# Reshaping an antibody interface with an L7Ae-family protein

The target was a ribosomal protein L7Ae/L30e/S12e/Gadd45 domain-containing protein from Synergistota.

Target sequence: MNDRLSGLLGIARKAGILFSGQDTVRAELRRGKRLLVILSGDHSRNVRSMIEGYRIRGICRVMVIGCLGREELGRLLSTGPTQIVGMPLENGLSEKIEKLLTEEVDRYEQDQGL

Starting antibody Fv, numbered sequentially along each chain: VH: EVQLVESGGGLVQPKGSLKLSCATSGFTFSNFYMHWVRQAPGKDLEWVARIDNKNLEYATYYAASVKDRITISRDDSQSMLYLEMNSLRSEDTAMYYCVRSTMGWLLDRLGFWGQGTTLTVSS VL: EIQMTQTTSSLSASLGDRVTISCRASQDIYKALNWYQQQPDGAVKLLIYYANRLKSGVPSRFSGSGSGTDYSLTITNLEQEDIATYFCQQYNTNPWTFGGGTKLEIK

Here is the predicted structure of the unmutated complex.
Amino acid sequence: MNDRLSGLLGIARKAGILFSGQDTVRAELRRGKRLLVILSGDHSRNVRSMIEGYRIRGICRVMVIGCLGREELGRLLSTGPTQIVGMPLENGLSEKIEKLLTEEVDRYEQDQGL
Amino acid sequence: EVQLVESGGGLVQPKGSLKLSCATSGFTFSNFYMHWVRQAPGKDLEWVARIDNKNLEYATYYAASVKDRITISRDDSQSMLYLEMNSLRSEDTAMYYCVRSTMGWLLDRLGFWGQGTTLTVSS
Amino acid sequence: EIQMTQTTSSLSASLGDRVTISCRASQDIYKALNWYQQQPDGAVKLLIYYANRLKSGVPSRFSGSGSGTDYSLTITNLEQEDIATYFCQQYNTNPWTFGGGTKLEIK
């Protein structure tokens, strides 16, 4: 997970398409931007409640990465502890990141099922 | 290996009460959202209730058909899930499954199911 | 709440056949749709999640497709073990709801 995902997130950060933190993600969604949203496994109820209204209307696609806490996600982004990150939904880099995260979530599910 | 073992089913009278239990093992129970799903004889699967993990403050969600009569709860220290049912009706007769989902909305799914325990409500 | 409809309640097919089971949502569910197999003894397992993603360990002869309100499960090269009832389920909006199921029998 770490090296490939970290690399793609680094590229996305340098490209200026990552939106870190609840306030930033909310602002982009309110402007009508359609996002892929990534939540840490330990995201708070406040973060979850904020994003739910946008998710059920299809404005964002939301992934929870159960195997990553906010400290680990922040480390991958080279930031402080981070619960929520957004990126443009229809974007080739976002699609690659989504695919890798799907593989990690599935692998975690298998590890917790063995 | 993930195991979910339901117990506490049986025969009860209308307006009675019952508490179902689910003993879990083989995974870090406290990280996962847990569900009850039921199936009346010859009928569809019906989602009944969900309880979230600690970081979501154990938020609960219920199907409208059971709201106000049923309480889902968990004990993370014992890796146990519970369903307390009150004011039982004949339509509550069903097989009750304990189910673990993932922690992701996009990839959320009822991935692991117990074998079920039967509740029969009759006079 | 979102209603899930499986218009075909039962199917008969021969070993080796290809079958398609349909599922329709009462509103857009944004591919938040899973498929489950229930064996005759009552045991339930997940087959497909997020409309078209195969759960680990499920044979590749199972596949899912669809978007919006219309979804399907396809089984190719039917085998005897595929005798079961198949349920779709949406998880876009609480309460989570299941379709009525499609019982598959081998001729």

All structures and binding effects were computed, not measured.

## CDR-H3, CDR-H1 and the light-chain loops

The first candidate was heavy-chain M103D, in CDR-H3, where methionine had packed against the target's Gly66 and Tyr108. Once this change was made, the predicted interaction was severely undermined. No reliable pose emerged, but a short, charged side chain probably suited this nonpolar contact poorly. The starting design remained the parent sequence.

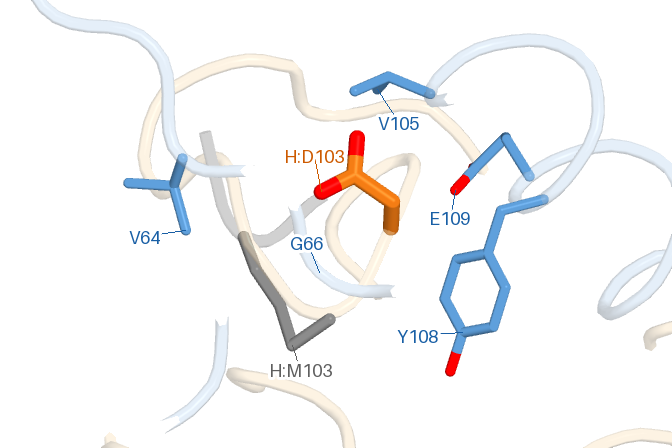
Heavy-chain M103D laid onto the earlier pose, with the old side chain gray, the new one orange and target residues, including Gly66 and Tyr108, blue. In every panel, a dashed line is a polar contact in that particular model; the discussion ignores those that don't recur across predictions.

Next came heavy-chain G26A with light-chain A32Y. The CDR-H1 glycine had grazed the target's Gln112 and Leu114, while the CDR-L1 alanine had no steady contact. Provided both changes were present, the modelled hold tightened. Ala26 only brushed Gln112, but Tyr32 packed on the target's Arg55 and hydrogen-bonded to its Val62 backbone. That extra reach plausibly outweighed some packing lost elsewhere, though neither change was tested alone. This became the parent sequence.

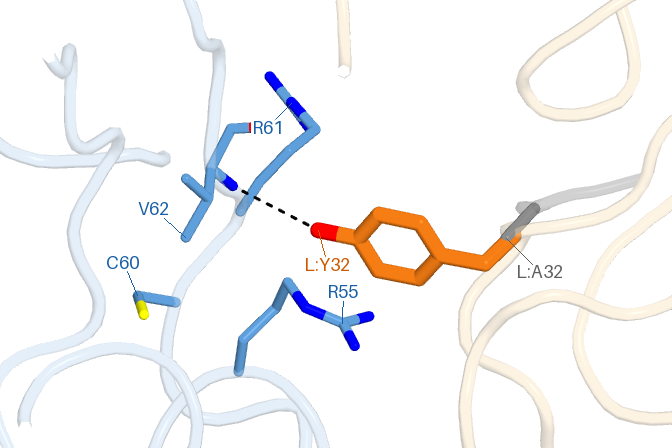
Light-chain A32Y with the target's Arg55, Cys60, Arg61 and Val62.

Light-chain S56R replaced a CDR-L2 serine that packed on and hydrogen-bonded to the target's Gln110. Introduced into this binder, it was predicted to be neutral. Arginine kept the packing without the hydrogen bond, suggesting that bond mattered little. Serine stayed.

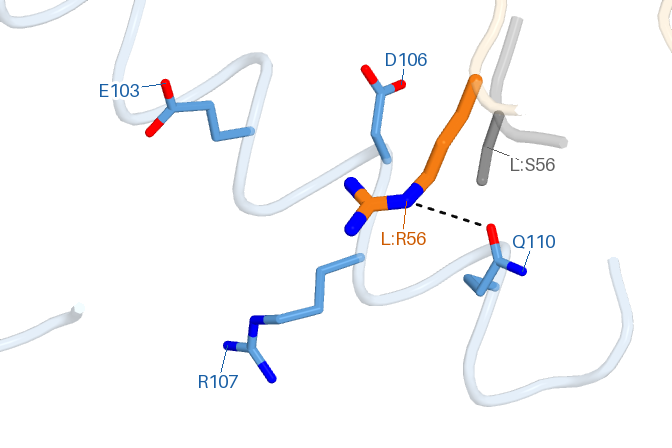
Light-chain S56R with the target's Glu103, Asp106, Arg107 and Gln110.

Light-chain Y30H altered a CDR-L1 tyrosine that lay against the target's Arg57 and Gly58 and hydrogen-bonded to the Arg57 backbone. With it applied, predicted binding was maintained. Histidine lost the bond but covered both residues, so a flat ring was apparently enough. The change was not carried forward.

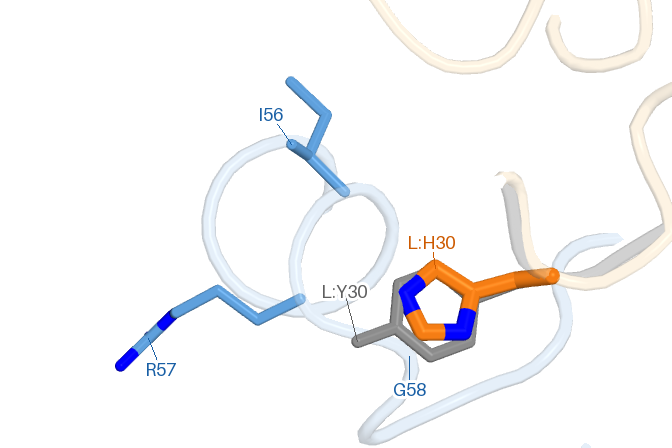
Light-chain Y30H with the target's Ile56, Arg57 and Gly58.

In the parent sequence, heavy-chain Met103 now packed on the target's Gly66, Cys67 and Glu109, with a backbone hydrogen bond to Glu109. Mutant M103P showed diminished binding in the prediction. Proline merely grazed the target's Val64. Its ring offers little reach, stiffens the loop and removes the backbone NH, any of which could have contributed. Methionine stayed.

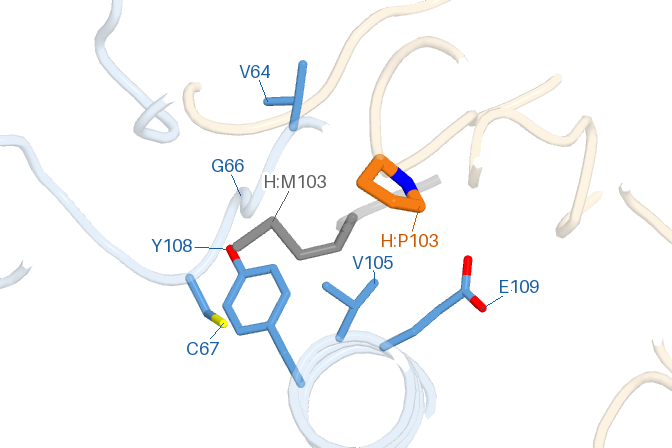
Heavy-chain M103P with the target's Val64, Gly66, Cys67 and Glu109.

## CDR-H2, CDR-L3 and CDR-L2

Heavy-chain A59E was paired with light-chain N92E. The CDR-H2 alanine had brushed the target's Arg45, and the CDR-L3 asparagine had hydrogen-bonded to its Arg55 and the backbone of Ile56. My read on the prediction was a large loss in affinity. With no trustworthy pose, the cause was unclear, although glutamate cannot donate side-chain hydrogen bonds as asparagine can. Nearby arginines evidently did not guarantee a welcome for acids. Both changes were dropped.

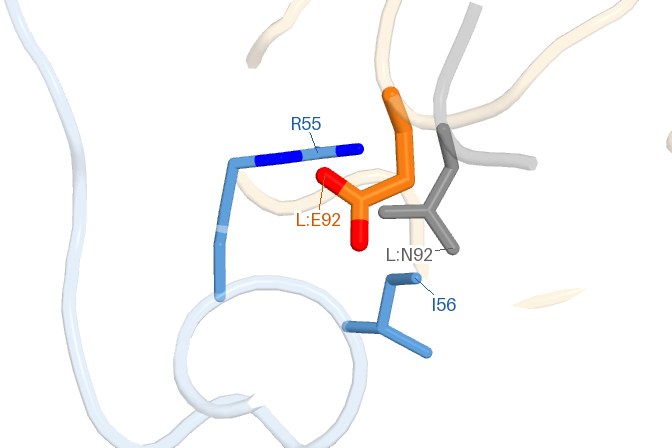
Light-chain N92E with the target's Arg55 and Ile56.

Heavy-chain N53T changed a CDR-H2 asparagine that only skimmed the target's Gly41. Once it was made, the modelled interaction was preserved. Threonine made no lasting contact, consistent with a peripheral position, and the parent sequence stood.

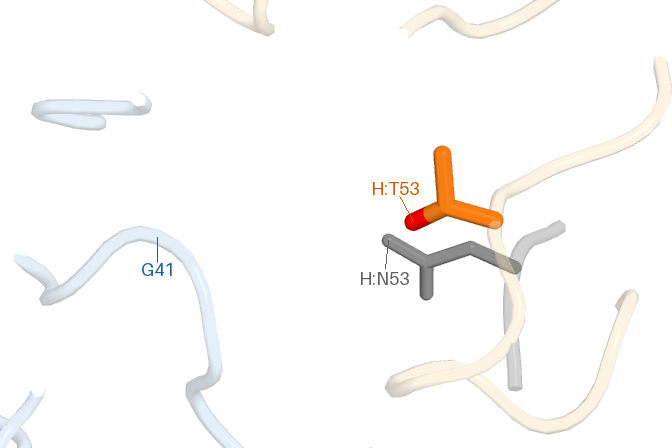
Heavy-chain N53T with the target's Gly41.

The next candidate combined heavy-chain L56R and light-chain R53I. The CDR-H2 leucine had rested on the target's Arg45 and Arg48, and the CDR-L2 arginine had formed a salt bridge with its Glu98. With both present, the predicted hold loosened sharply. The pose shifted and Ile53 made no steady contact. Arg56 hydrogen-bonded to the target's His43 backbone but sat close to Arg48. Repulsion between those arginines was a plausible cause, though the lost salt bridge could have contributed. Neither change was kept.

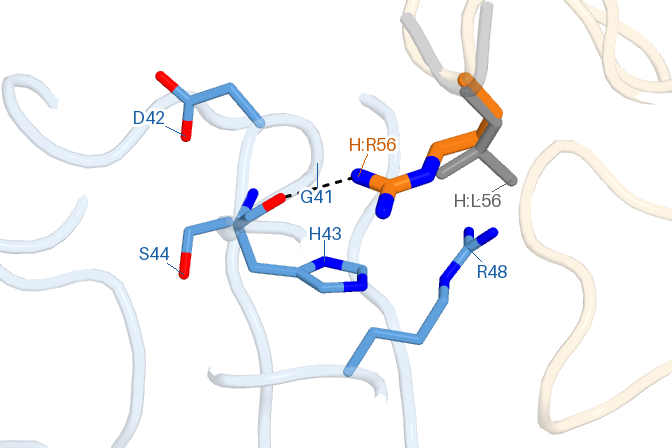
Heavy-chain L56R with the target's His43 and Arg48, the old binder laid onto the new pose.

## CDR-H3 and CDR-H2

Heavy-chain M103I revisited the methionine lying against the target's Gly66, Cys67 and Glu109. In this binder, it was a neutral change for computed binding. Isoleucine only lightly touched the target's Gly66, Val105 and Glu109. Beside aspartate and proline, this suggested that a nonpolar side chain with an ordinary backbone mattered more than methionine's exact contacts. The parent sequence was retained.

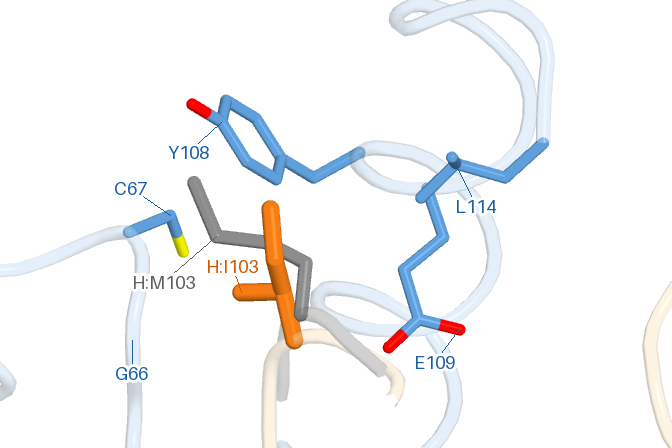
Heavy-chain M103I with the target's Gly66, Cys67, Tyr108 and Glu109.

Heavy-chain L56Y and G104F came together. The leucine had packed on the target's Arg45 and Arg48, while the CDR-H3 glycine had grazed Val64 and Val105. With the pair applied, binding was predicted to be reduced. Tyr56 hydrogen-bonded to the target's His43 and packed on His43 and Arg48, and Phe104 reached Val64, Gly66 and Tyr108. However, heavy-chain Asn55 and Met103 lost contacts, so the rings may have displaced their neighbors. Both were discarded.

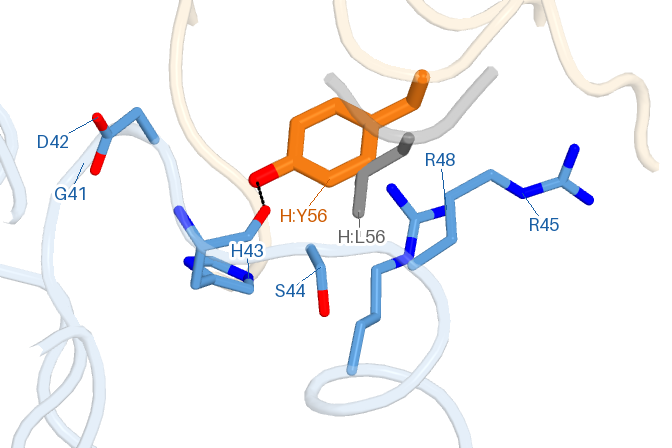
Heavy-chain L56Y with the target's His43, Arg45 and Arg48.

Heavy-chain A59G trimmed the alanine that brushed the target's Arg45. This mutant preserved modelled binding. Glycine made similarly faint contact, so the methyl group probably added little. Alanine stayed.

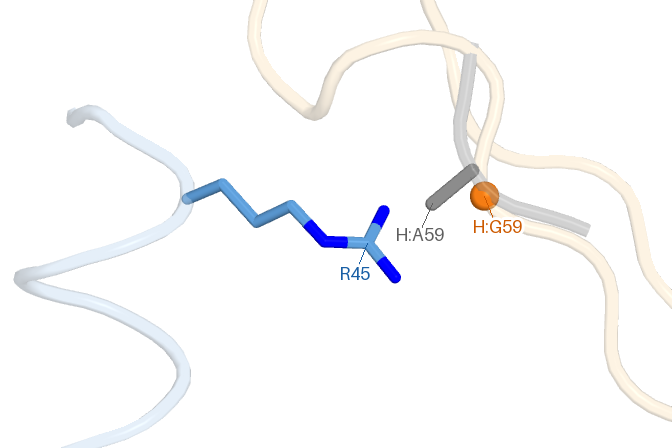
Heavy-chain A59G with the target's Arg45.

## Around the target's strand and helical arginines

Light-chain R53D reversed the charge of the residue paired with the target's Glu98. I read the prediction as no real difference in affinity. Aspartate sat near the like-charged Glu98 but formed a salt bridge with the target's Arg61. With both charges within reach, this position could apparently trade one partner for the other. The parent sequence kept arginine.

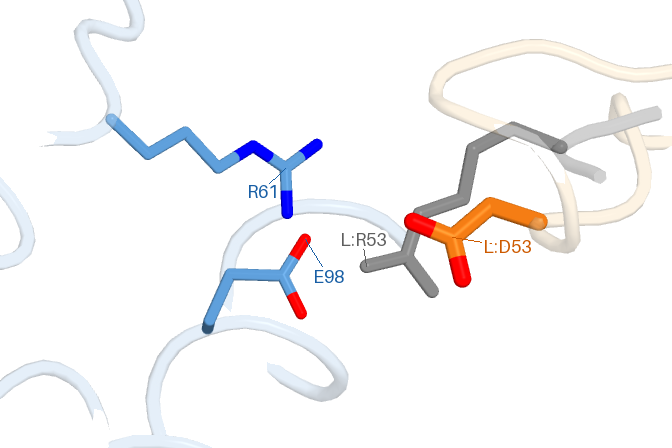
Light-chain R53D with the target's Arg61 and Glu98.

Heavy-chain W105G removed a CDR-H3 tryptophan that packed on the target's Met63 and made a backbone hydrogen bond with Val64, both in a strand. Once it was made, the predicted interaction was strengthened. Glycine only grazed the target's Arg48, Val62 and Val64, and light-chain Tyr32 lost its bond to Val62. Meanwhile, heavy-chain Phe27 gained packing on the target's Gln112, and Phe32 on Tyr108 and Gln112. Local contacts did not explain the gain, but a smaller, more flexible loop may have let the antibody seat better. This became the parent sequence.

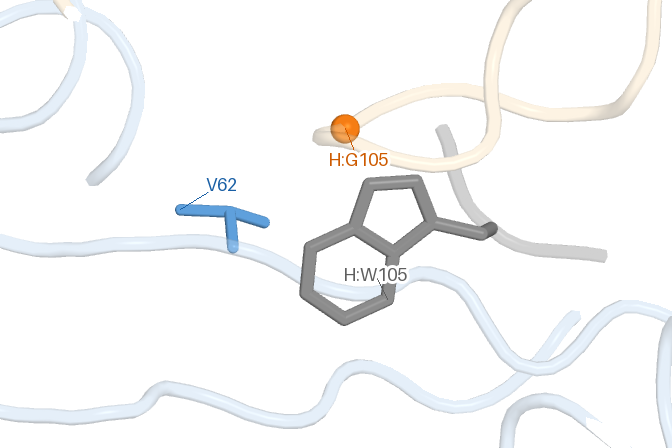
Heavy-chain W105G with the target's Val62, the old binder laid onto the new pose.

Heavy-chain L56E put an acid in place of the leucine resting on the target's Arg45 and Arg48. With glutamate present, the hold was expected to stay about the same. It formed salt bridges with both arginines and a hydrogen bond to His43, but neighboring heavy-chain Glu57 lost its own bridge to Arg45. That exchange, plus the cost of stripping water from charges, may have canceled any benefit. Leucine stayed.

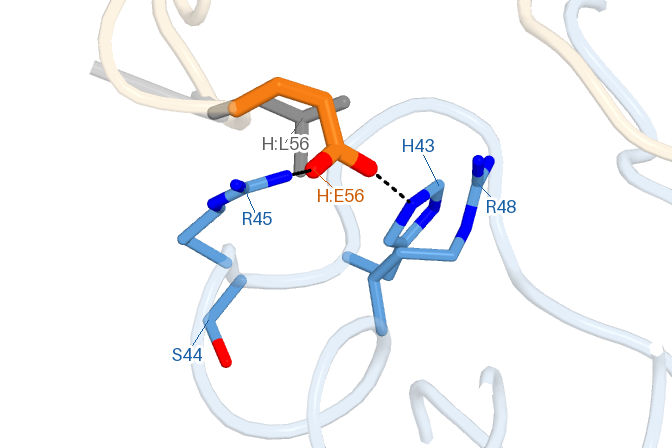
Heavy-chain L56E with the target's His43, Ser44, Arg45 and Arg48.

Heavy-chain N55Y was combined with light-chain Y50L. The CDR-H2 asparagine had packed on the target's Asp42 and hydrogen-bonded to its His43 backbone, and the CDR-L2 tyrosine had leaned on Arg61. Introduced together, they were a setback for predicted binding. Both replacements kept the packing, but the His43 bond vanished, as did heavy-chain Phe27 and Thr28 contacts with the target's Gln112. Those losses may explain the result, though neither change could be singled out. Both were dropped.

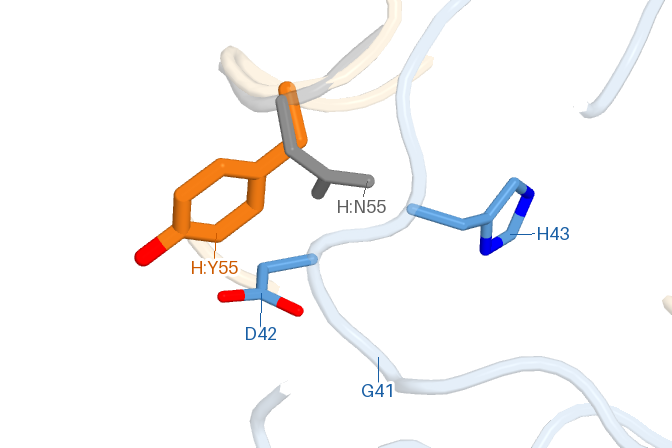
Heavy-chain N55Y with the target's Gly41, Asp42 and His43.

Heavy-chain L106R and F112W both altered CDR-H3. The leucine had packed on the target's Arg61 and Met63 and paired backbones with Val62, while the phenylalanine had covered Glu109 and Gly113. With both applied, modelled binding was maintained. Trp112 packed on the target's Leu114 instead. Arg106 kept leucine's contacts and added a salt bridge to Glu98 and a hydrogen bond to Thr102, gains perhaps offset by the nearby positive charge of Arg61. Neither change was adopted.

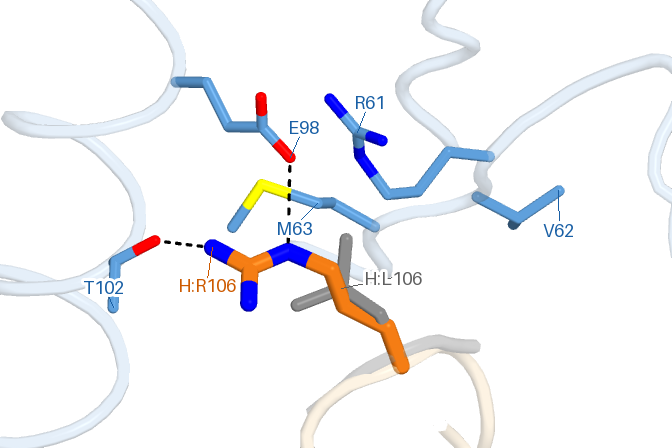
Heavy-chain L106R with the target's Arg61, Val62, Met63, Glu98 and Thr102.

## The whole interface

The best design carried heavy-chain G26A and W105G with light-chain A32Y. It was predicted to bind far better than the start, with a confidently modelled interface.

Final sequence: VH: EVQLVESGGGLVQPKGSLKLSCATSAFTFSNFYMHWVRQAPGKDLEWVARIDNKNLEYATYYAASVKDRITISRDDSQSMLYLEMNSLRSEDTAMYYCVRSTMGGLLDRLGFWGQGTTLTVSS VL: EIQMTQTTSSLSASLGDRVTISCRASQDIYKYLNWYQQQPDGAVKLLIYYANRLKSGVPSRFSGSGSGTDYSLTITNLEQEDIATYFCQQYNTNPWTFGGGTKLEIK

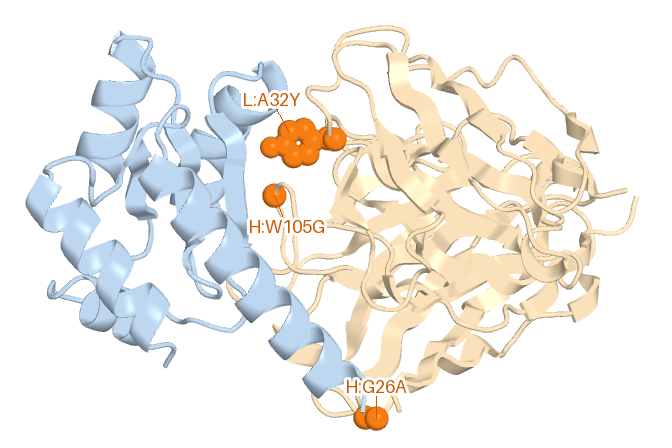
The final complex, with the target pale blue, the binder pale orange and side chains that differ from the start as orange spheres.

The predictions favored a CDR-H3 fitted along the target's strand, with heavy-chain Leu106 pairing backbones with Val62 and both Leu106 and Leu107 covering Met63. Heavy-chain position 103 suited methionine or isoleucine, and 105 did better as glycine than tryptophan. On the target's helical surface, heavy-chain Phe27 and Phe32 supplied aromatic packing around Tyr108 and Gln112, while Arg109 paired with Asp106 and Glu109.

The target's arginines were met by rings at light-chain positions 30, 32 and 50, by hydrogen bonds from light-chain Asn92, and by heavy-chain Glu57 with leucine or glutamate at 56. Heavy-chain Asn55 provided a compact polar link to the target's His43 backbone.

The models argued against aspartate or proline at heavy-chain 103. Less certainly, since these came in pairs, they disfavored arginine at heavy-chain 56, bulky rings at heavy-chain 55, 56 and 104, and glutamate at heavy-chain 59 or light-chain 92. Extra salt bridges did not by themselves improve predicted binding, and how the loops fitted together appeared to matter more.